Designing a minibinder against a DUF2147 domain-containing protein from Variovorax

Target sequence: MRRRLLLLAPALGLAAGAALAQPACPANGRELPAGALYGNWEARIEGVPGIARVRLARHPDYEGVRGTLTRESGVKPPTVAQLAGDIDDEGLLSLDESMDGRAISGNWLGELQPGSCGREFRGTWRNASDDSTHPFVLNKTGSWQ

Starting binder sequence: NEFLGRPFYRAIKRAYLGGDEDEARLLTRRYIARARGPDVPDDAVSDEEVEAAFERLVALVEEEEAAKQ

This is the structural model for those sequences.
């Protein structure tokens, strides 16, 4: 006994509703859930050769992120810095960088790119040693898993 | 111990402004412990130290909020 492919009519109705309810990407960092920051990212800094690898996860001590920044020049051993960050009160990604886990060696301030669905930030990296600033692009790598 | 960074202050501020003073004090205690060293437990920080630091943080937060108005 065939049931009813009558259920196809309701499924069709649901499909029409789904087509009208387009999923919205976050417009800015205020709309970004905290877990959307977790994972692997690649950073490119203007004037700095190579690609830096960024890994972010939940910070254990407060609502924010922790992580690592690995820089590889190909000529020298890779360097690893610690990261701590959040989305600030203006909706910007704020990452503090430290080579020794205490003193800040750099700061990242980035704006979520509209249409990137939480996967691209652009902004400035500040070198704490001389206060110079450099544009960066930060892109989330890999598929959602 | 994880690197703390400046977002820790923002976490305390958000708890206080959100009306959760117990959470703000808990985070203040944790901040002091982490600032002392990697193996310092939260309960090594006295209540007097927490209250003194919390009063200073609240004053700073309230100055910042007044400046926005």
């Amino acid at each position: 006994m065939r049931r009813r492919l009558l259920l196809l009519a309701p499924a069709l109705g649901l499909a029409a509703g789904a087509a009208l309810a387009q999923p919205a990407c976050p417009a800015n960092g205020r709309e970004l859930p905290a877990g959307a920051l977790y994972g692997n990212w690649e950073a490119r800094i203007e004037g700095v050769p190579g690609i830096a690898r960024v890994r972010l996860a939940r910070h254990p001590d407060y609502e924010g992120v922790r992580g690592t920044l690995t820089r590889e020049s190909g000529v020298k051993p890779p360097t690893v810095a610690q990261l701590a960050g959040d989305i600030d009160d203006e909706g910007l990604l704020s990452l503090d960088e430290s080579m020794d886990g205490r003193a800040i060696s750099g700061n990242w301030l980035g704006e979520l790119q509209p249409g990137s669905c939480g996967r691209e930030f652009r902004g400035t990296w500040r070198n704490a040693s001389d206060d110079s600033t450099h544009p960066f692009v930060l892109n989330k790598t890999g598929s959602w898993q | 111990n994880e690197f703390l960074g400046r977002p820790f202050y923002r976490a305390i501020k958000r708890a206080y402004l959100g009306g959760d003073e117990d959470e703000a004090r808990l985070l203040t205690r944790r901040y002091i412990a982490r600032a002392r060293g990697p193996d310092v437990p939260d309960d090594a920080v006295s209540d007097e130290e927490v209250e003194a630091a919390f009063e200073r943080l609240v004053a700073l937060v309230e100055e910042e909020e007044a400046a926005k108005q």

Every structure and effect described here comes from a computer prediction of the interface, not from measurement.

Mutant 1. E2P+F3Y+K68H alters both ends of the binder. In helix 1, Glu2 forms a salt bridge with target Arg66, and Phe3 nestles among target residues including Leu83, Ala84 and Arg102. Lys68, in helix 3, only grazes the target. The mutant is predicted to bind worse, so the starting design remains the current lead. Pro2 loses the bridge, Tyr3 touches a smaller patch, and nearby backbone hydrogen bonds disappear, suggesting that helix 1 is less well seated.

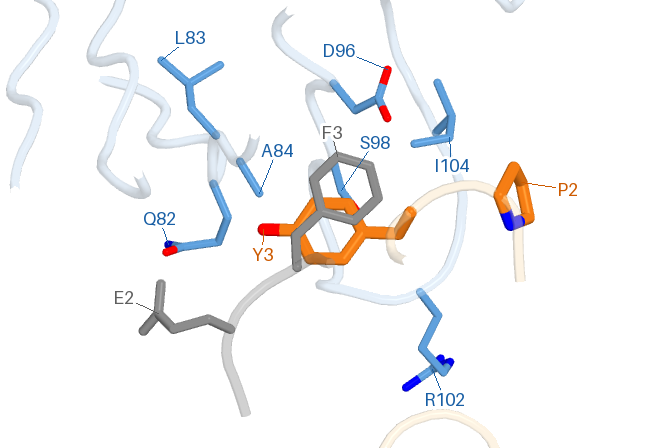
F3Y and E2P near target Leu83, Ala84, Arg102 and Ile104, with the old binder laid onto the new pose; old side chains are gray, new ones orange and target residues blue. Only one of the repeated predictions is pictured each time, with dashes for its possible hydrogen bonds; the discussion ignores those that don't recur across predictions.

Mutant 2. F8Y adds a hydroxyl to a helix 1 ring that rests against target Asp61 and Tyr62. Predicted binding improves, and the substitution is kept. Tyr8 retains that packing, reaches target His59 and hydrogen bonds to Asp61, a likely source of the gain. Binder Glu2 also leaves target Arg66 for Arg102 and Ile104.

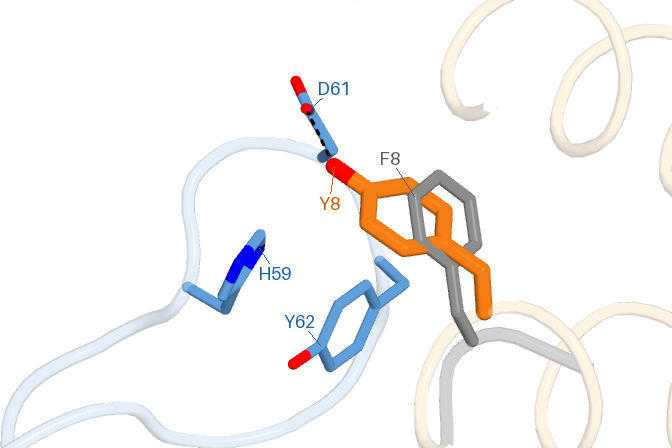
F8Y with target His59, Asp61 and Tyr62.

Mutant 3. F3V+A11I+R14K changes the extensively packed Phe3, along with Ala11, which touches target Tyr62, and Arg14, which pairs with target Asp86. It is predicted to bind far worse and is dropped. No reliable bound arrangement emerges. Valine may underfill the Phe3 site, or isoleucine may fit poorly beside Tyr62, but the effects cannot be separated.

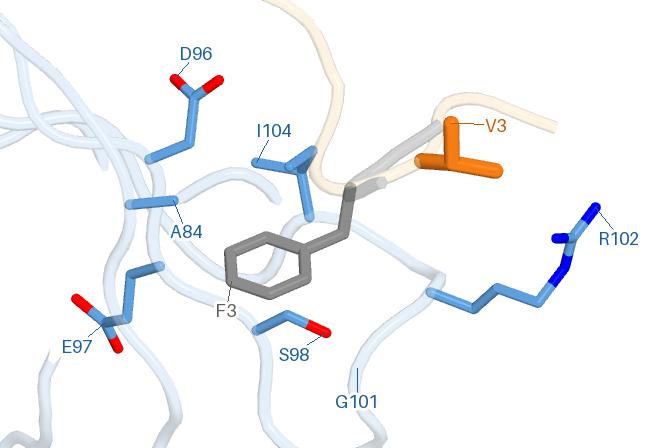
F3V with target Ala84, Asp96, Arg102 and Ile104.

Mutant 4. K13R replaces a helix 1 lysine that has no lasting target contact in the current lead. The mutant is predicted to bind better and becomes the current lead. Arg13 makes no lasting contact either, so the contacts do not explain the gain.

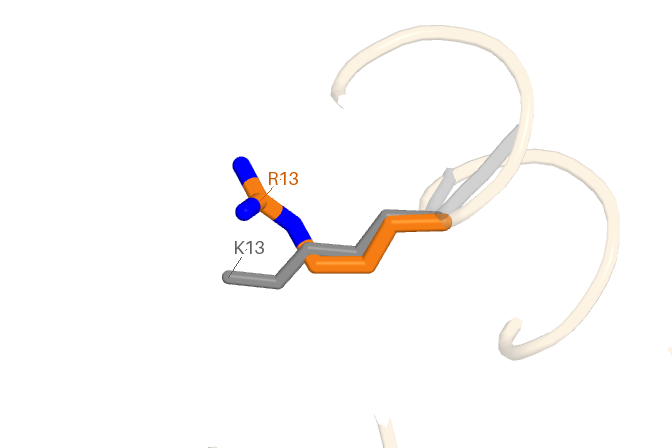
K13R, with no target residue close enough to draw.

Mutant 5. A11Q puts a longer, polar side chain where alanine sits against target Tyr62. Predicted binding is far worse, and Ala11 stays. The binder can no longer be placed with confidence, perhaps because glutamine does not fit with the helix as it currently sits.

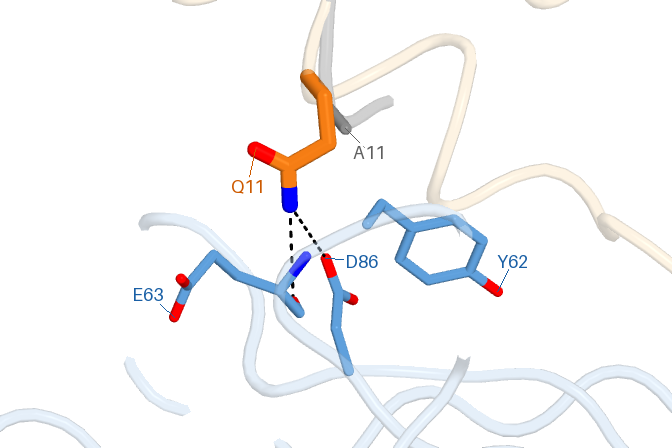
A11Q with target Tyr62, Glu63 and Asp86.

Mutant 6. E2Q removes the charge from Glu2, which lies against target Ile104 and shares a backbone hydrogen bond with target Arg102. This mutant is predicted to bind far worse and is discarded. Gln2 keeps both contacts, leaving the loss unexplained.

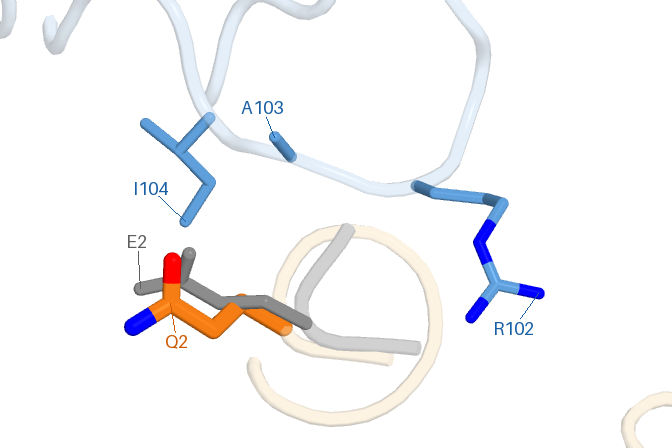
E2Q with target Arg102, Ala103 and Ile104.

Mutant 7. E2D+R14H+R34Y shortens Glu2, beside target Arg102 and Ile104, and replaces two salt-bridging arginines: Arg14, paired with target Asp86, and helix 2's Arg34, paired with target Asp61. Binding is predicted to be far worse, so the current lead stands. Asp2 and His14 largely disengage, while Tyr34 finds target Gly101 and Arg102. The new contacts probably cannot make up for those lost, which include both bridges to this acidic surface.

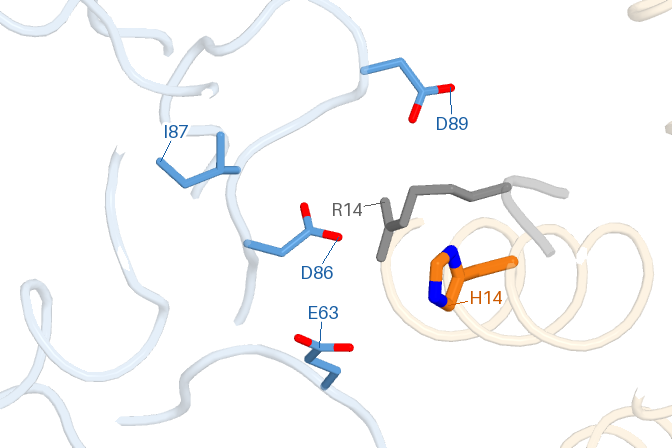
R14H with target Glu63, Asp86, Ile87 and Asp89.

Mutant 8. G5Y+P7Q+A11Q changes helix 1, where Gly5 has no regular target partner and both Pro7 and Ala11 touch target Tyr62. The combination is predicted to bind better, and all three substitutions carry forward. Gln7 hydrogen bonds to target Asp96 and the backbone of target Ala84. Gln11 keeps the Tyr62 contact and hydrogen bonds to target Asp86, while Tyr5 stays unengaged. A11Q alone is strongly unfavorable in mutant 5, so its effect depends on its neighbors. Replacing the rigid proline may let the helix accommodate it, though no mutant isolates that change.

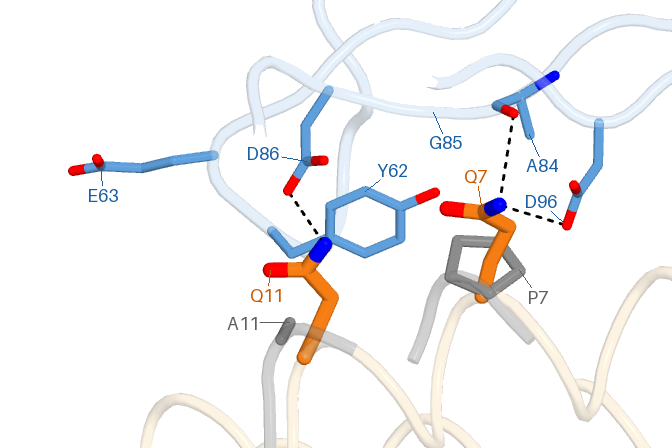
P7Q and A11Q with target Tyr62, Ala84, Asp86 and Asp96.

Mutant 9. E55R reverses a charge in helix 3, at a position with no persistent target contact. Predicted binding is about the same, and Glu55 is retained. Arg55 also stays out of the interface, which probably accounts for the tolerance.

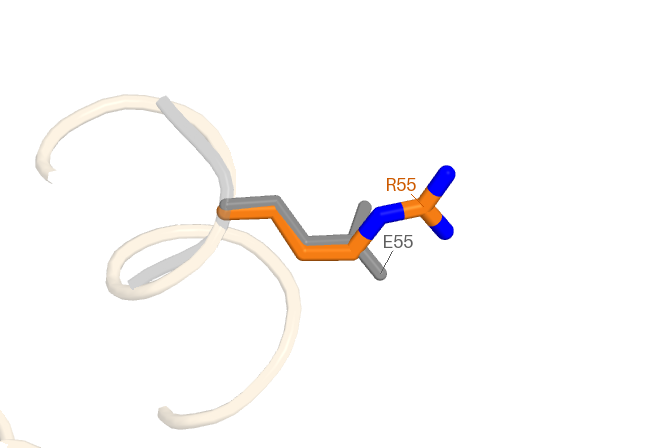
E55R, with no target residue near enough to show.

Mutant 10. Q7L+R10Y+R14Y replaces Gln7, hydrogen bonded to target Ala84 and Asp96, and two arginines that bridge to target Asp86, with Arg14 also reaching Asp89. The mutant is predicted to bind far worse and is set aside. Leu7 packs against target Tyr62 and Ala84, but the new tyrosines hardly engage. Uncharged, more hydrophobic side chains seem a poor match for this cluster of carboxylates.

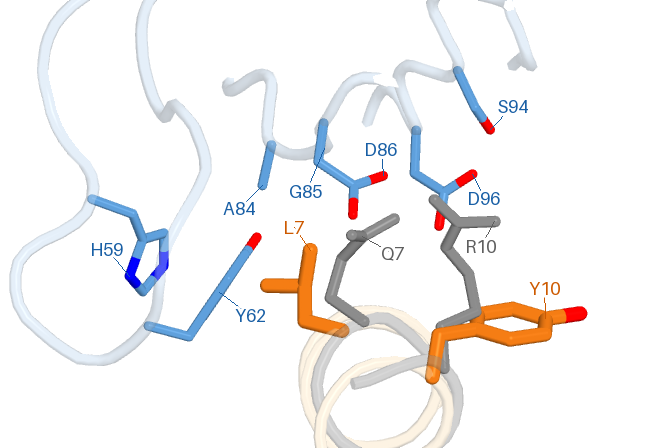
Q7L and R10Y with target Tyr62, Ala84, Asp86 and Asp96.

Mutant 11. L27Y enlarges a helix 2 residue that only brushes target Asp61 and Tyr62. The prediction is essentially unchanged, so Leu27 stays. Tyr27 does settle against Tyr62, but extra packing here apparently adds little.

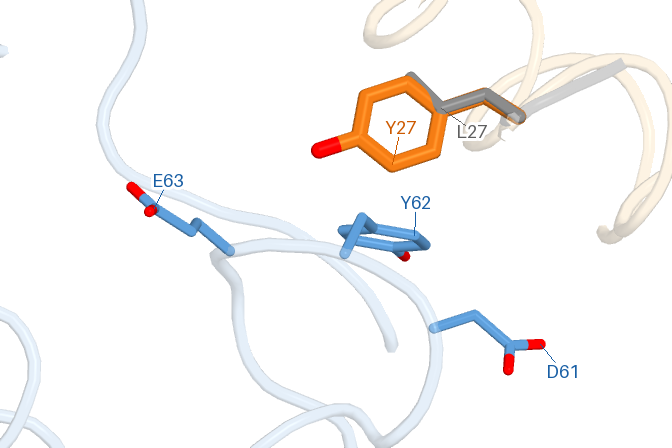
L27Y with target Asp61, Tyr62 and Glu63.

Mutant 12. R34S removes the helix 2 arginine that pairs with target Asp61. The mutant is predicted to bind worse and is not kept. Short, neutral serine scarcely reaches Asp61, so the lost salt bridge is the likely cause.

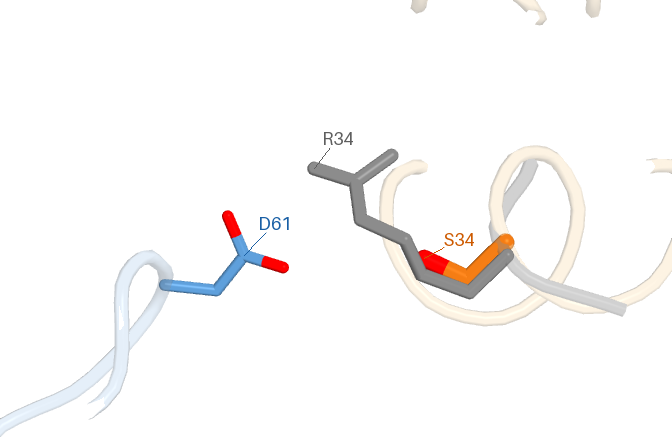
R34S with target Asp61.

Mutant 13. R6E reverses the charge of a helix 1 residue bridged to target Asp96. Predicted binding holds about level, and Arg6 remains in the current lead. Glu6 rests on target Ile104, binder Arg10 switches from target Asp86 to Asp96, and binder Gln7 gains a hydrogen bond to target His59. This rearrangement may offset the lost bridge.

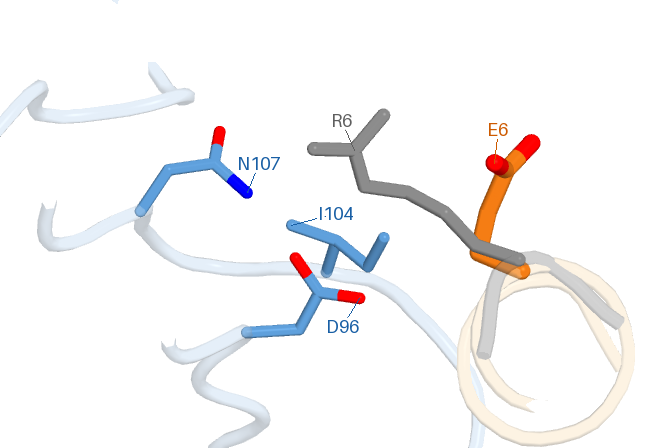
R6E with target Asp96, Ile104 and Asn107.

Mutant 14. R14K exchanges the arginine that bridges target Asp86 and Asp89 for another positive residue. It is predicted to bind about as well and is not adopted. Lys14 keeps only the Asp86 bridge, which appears sufficient. This hints that F3V or A11I drives the loss in mutant 3, although the surrounding sequence differs.

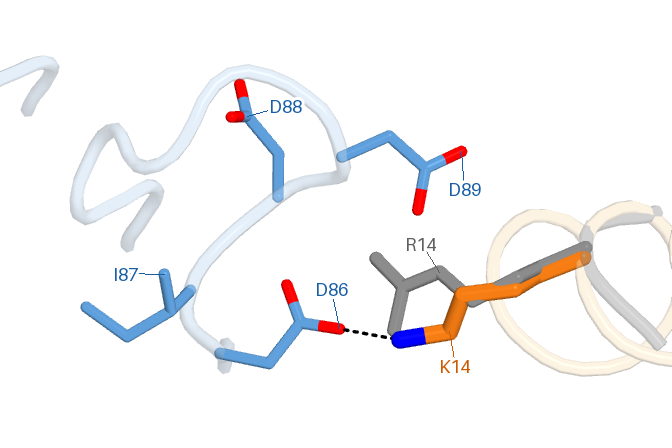
R14K with target Asp86, Ile87, Asp88 and Asp89.

Mutant 15. E2H replaces the glutamate that contacts target Ile104 and the backbone of target Arg102. Predicted binding scarcely changes, and Glu2 stays. His2 preserves both contacts. A negative charge here therefore seems unnecessary in the current lead, despite the earlier result with glutamine.

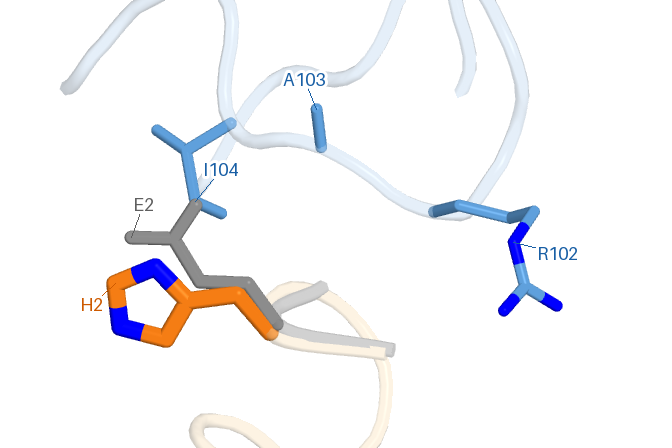
E2H with target Arg102, Ala103 and Ile104.

Mutant 16. Y8W enlarges the ring that packs against target Asp61 and Tyr62 and hydrogen bonds to Asp61. The mutant is predicted to bind worse, so Tyr8 is retained. Trp8 keeps the packing but lacks the hydrogen bond. Phenylalanine lacks it too, which points to the hydroxyl as tyrosine's advantage.

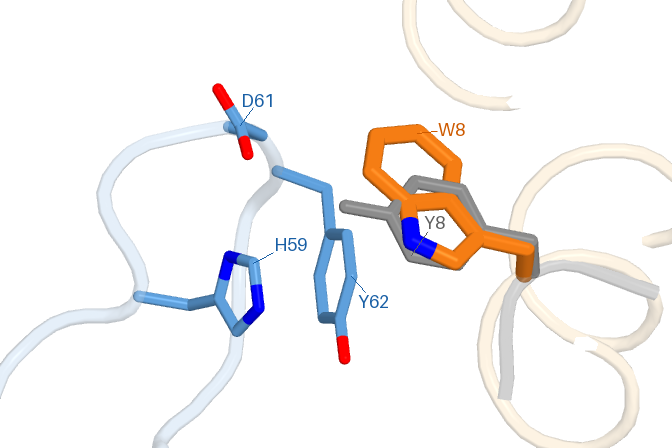
Y8W with target His59, Asp61 and Tyr62.

The best design overall is mutant 8, which carries G5Y+P7Q+F8Y+A11Q+K13R. Its interface is modelled with confidence, and it is predicted to bind far better than the starting design.

Final binder sequence: NEFLYRQYYRQIRRAYLGGDEDEARLLTRRYIARARGPDVPDDAVSDEEVEAAFERLVALVEEEEAAKQ

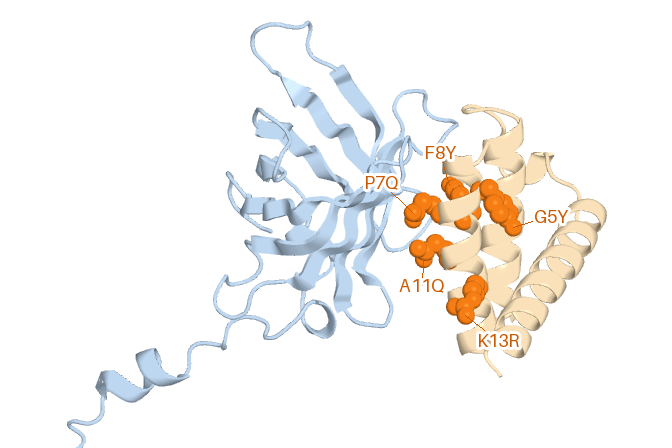
The whole final complex, with the target pale blue, the binder pale orange and side chains that differ from the start as orange spheres.

The predictions favor a binder whose first helix brings aromatic packing, hydrogen bond donors and positive charge to an acidic surface. Phe3 fills the site around target Ala84 and Arg102, though it is never changed alone. Position 8 favors tyrosine, which can both pack and bond to target Asp61. Glutamines at 7 and 11, introduced together with Tyr5, reach target Asp96 and Asp86. Arg10 and either arginine or lysine at 14 complement Asp86, while Arg34 secures Asp61 from helix 2. Arg13 is favored for no evident reason, and positions 6, 27 and 55 tolerate the substitutions tried.

The predictions argue against trading the positive residues at 10, 14 and 34 for neutral ones, although only position 34 is tested this way alone. They also disfavor losing the Tyr8 hydroxyl or enlarging position 11 without the accompanying helix changes. Positions 2 and 3 call for caution, since E2H is the only mutant involving either that preserves predicted binding.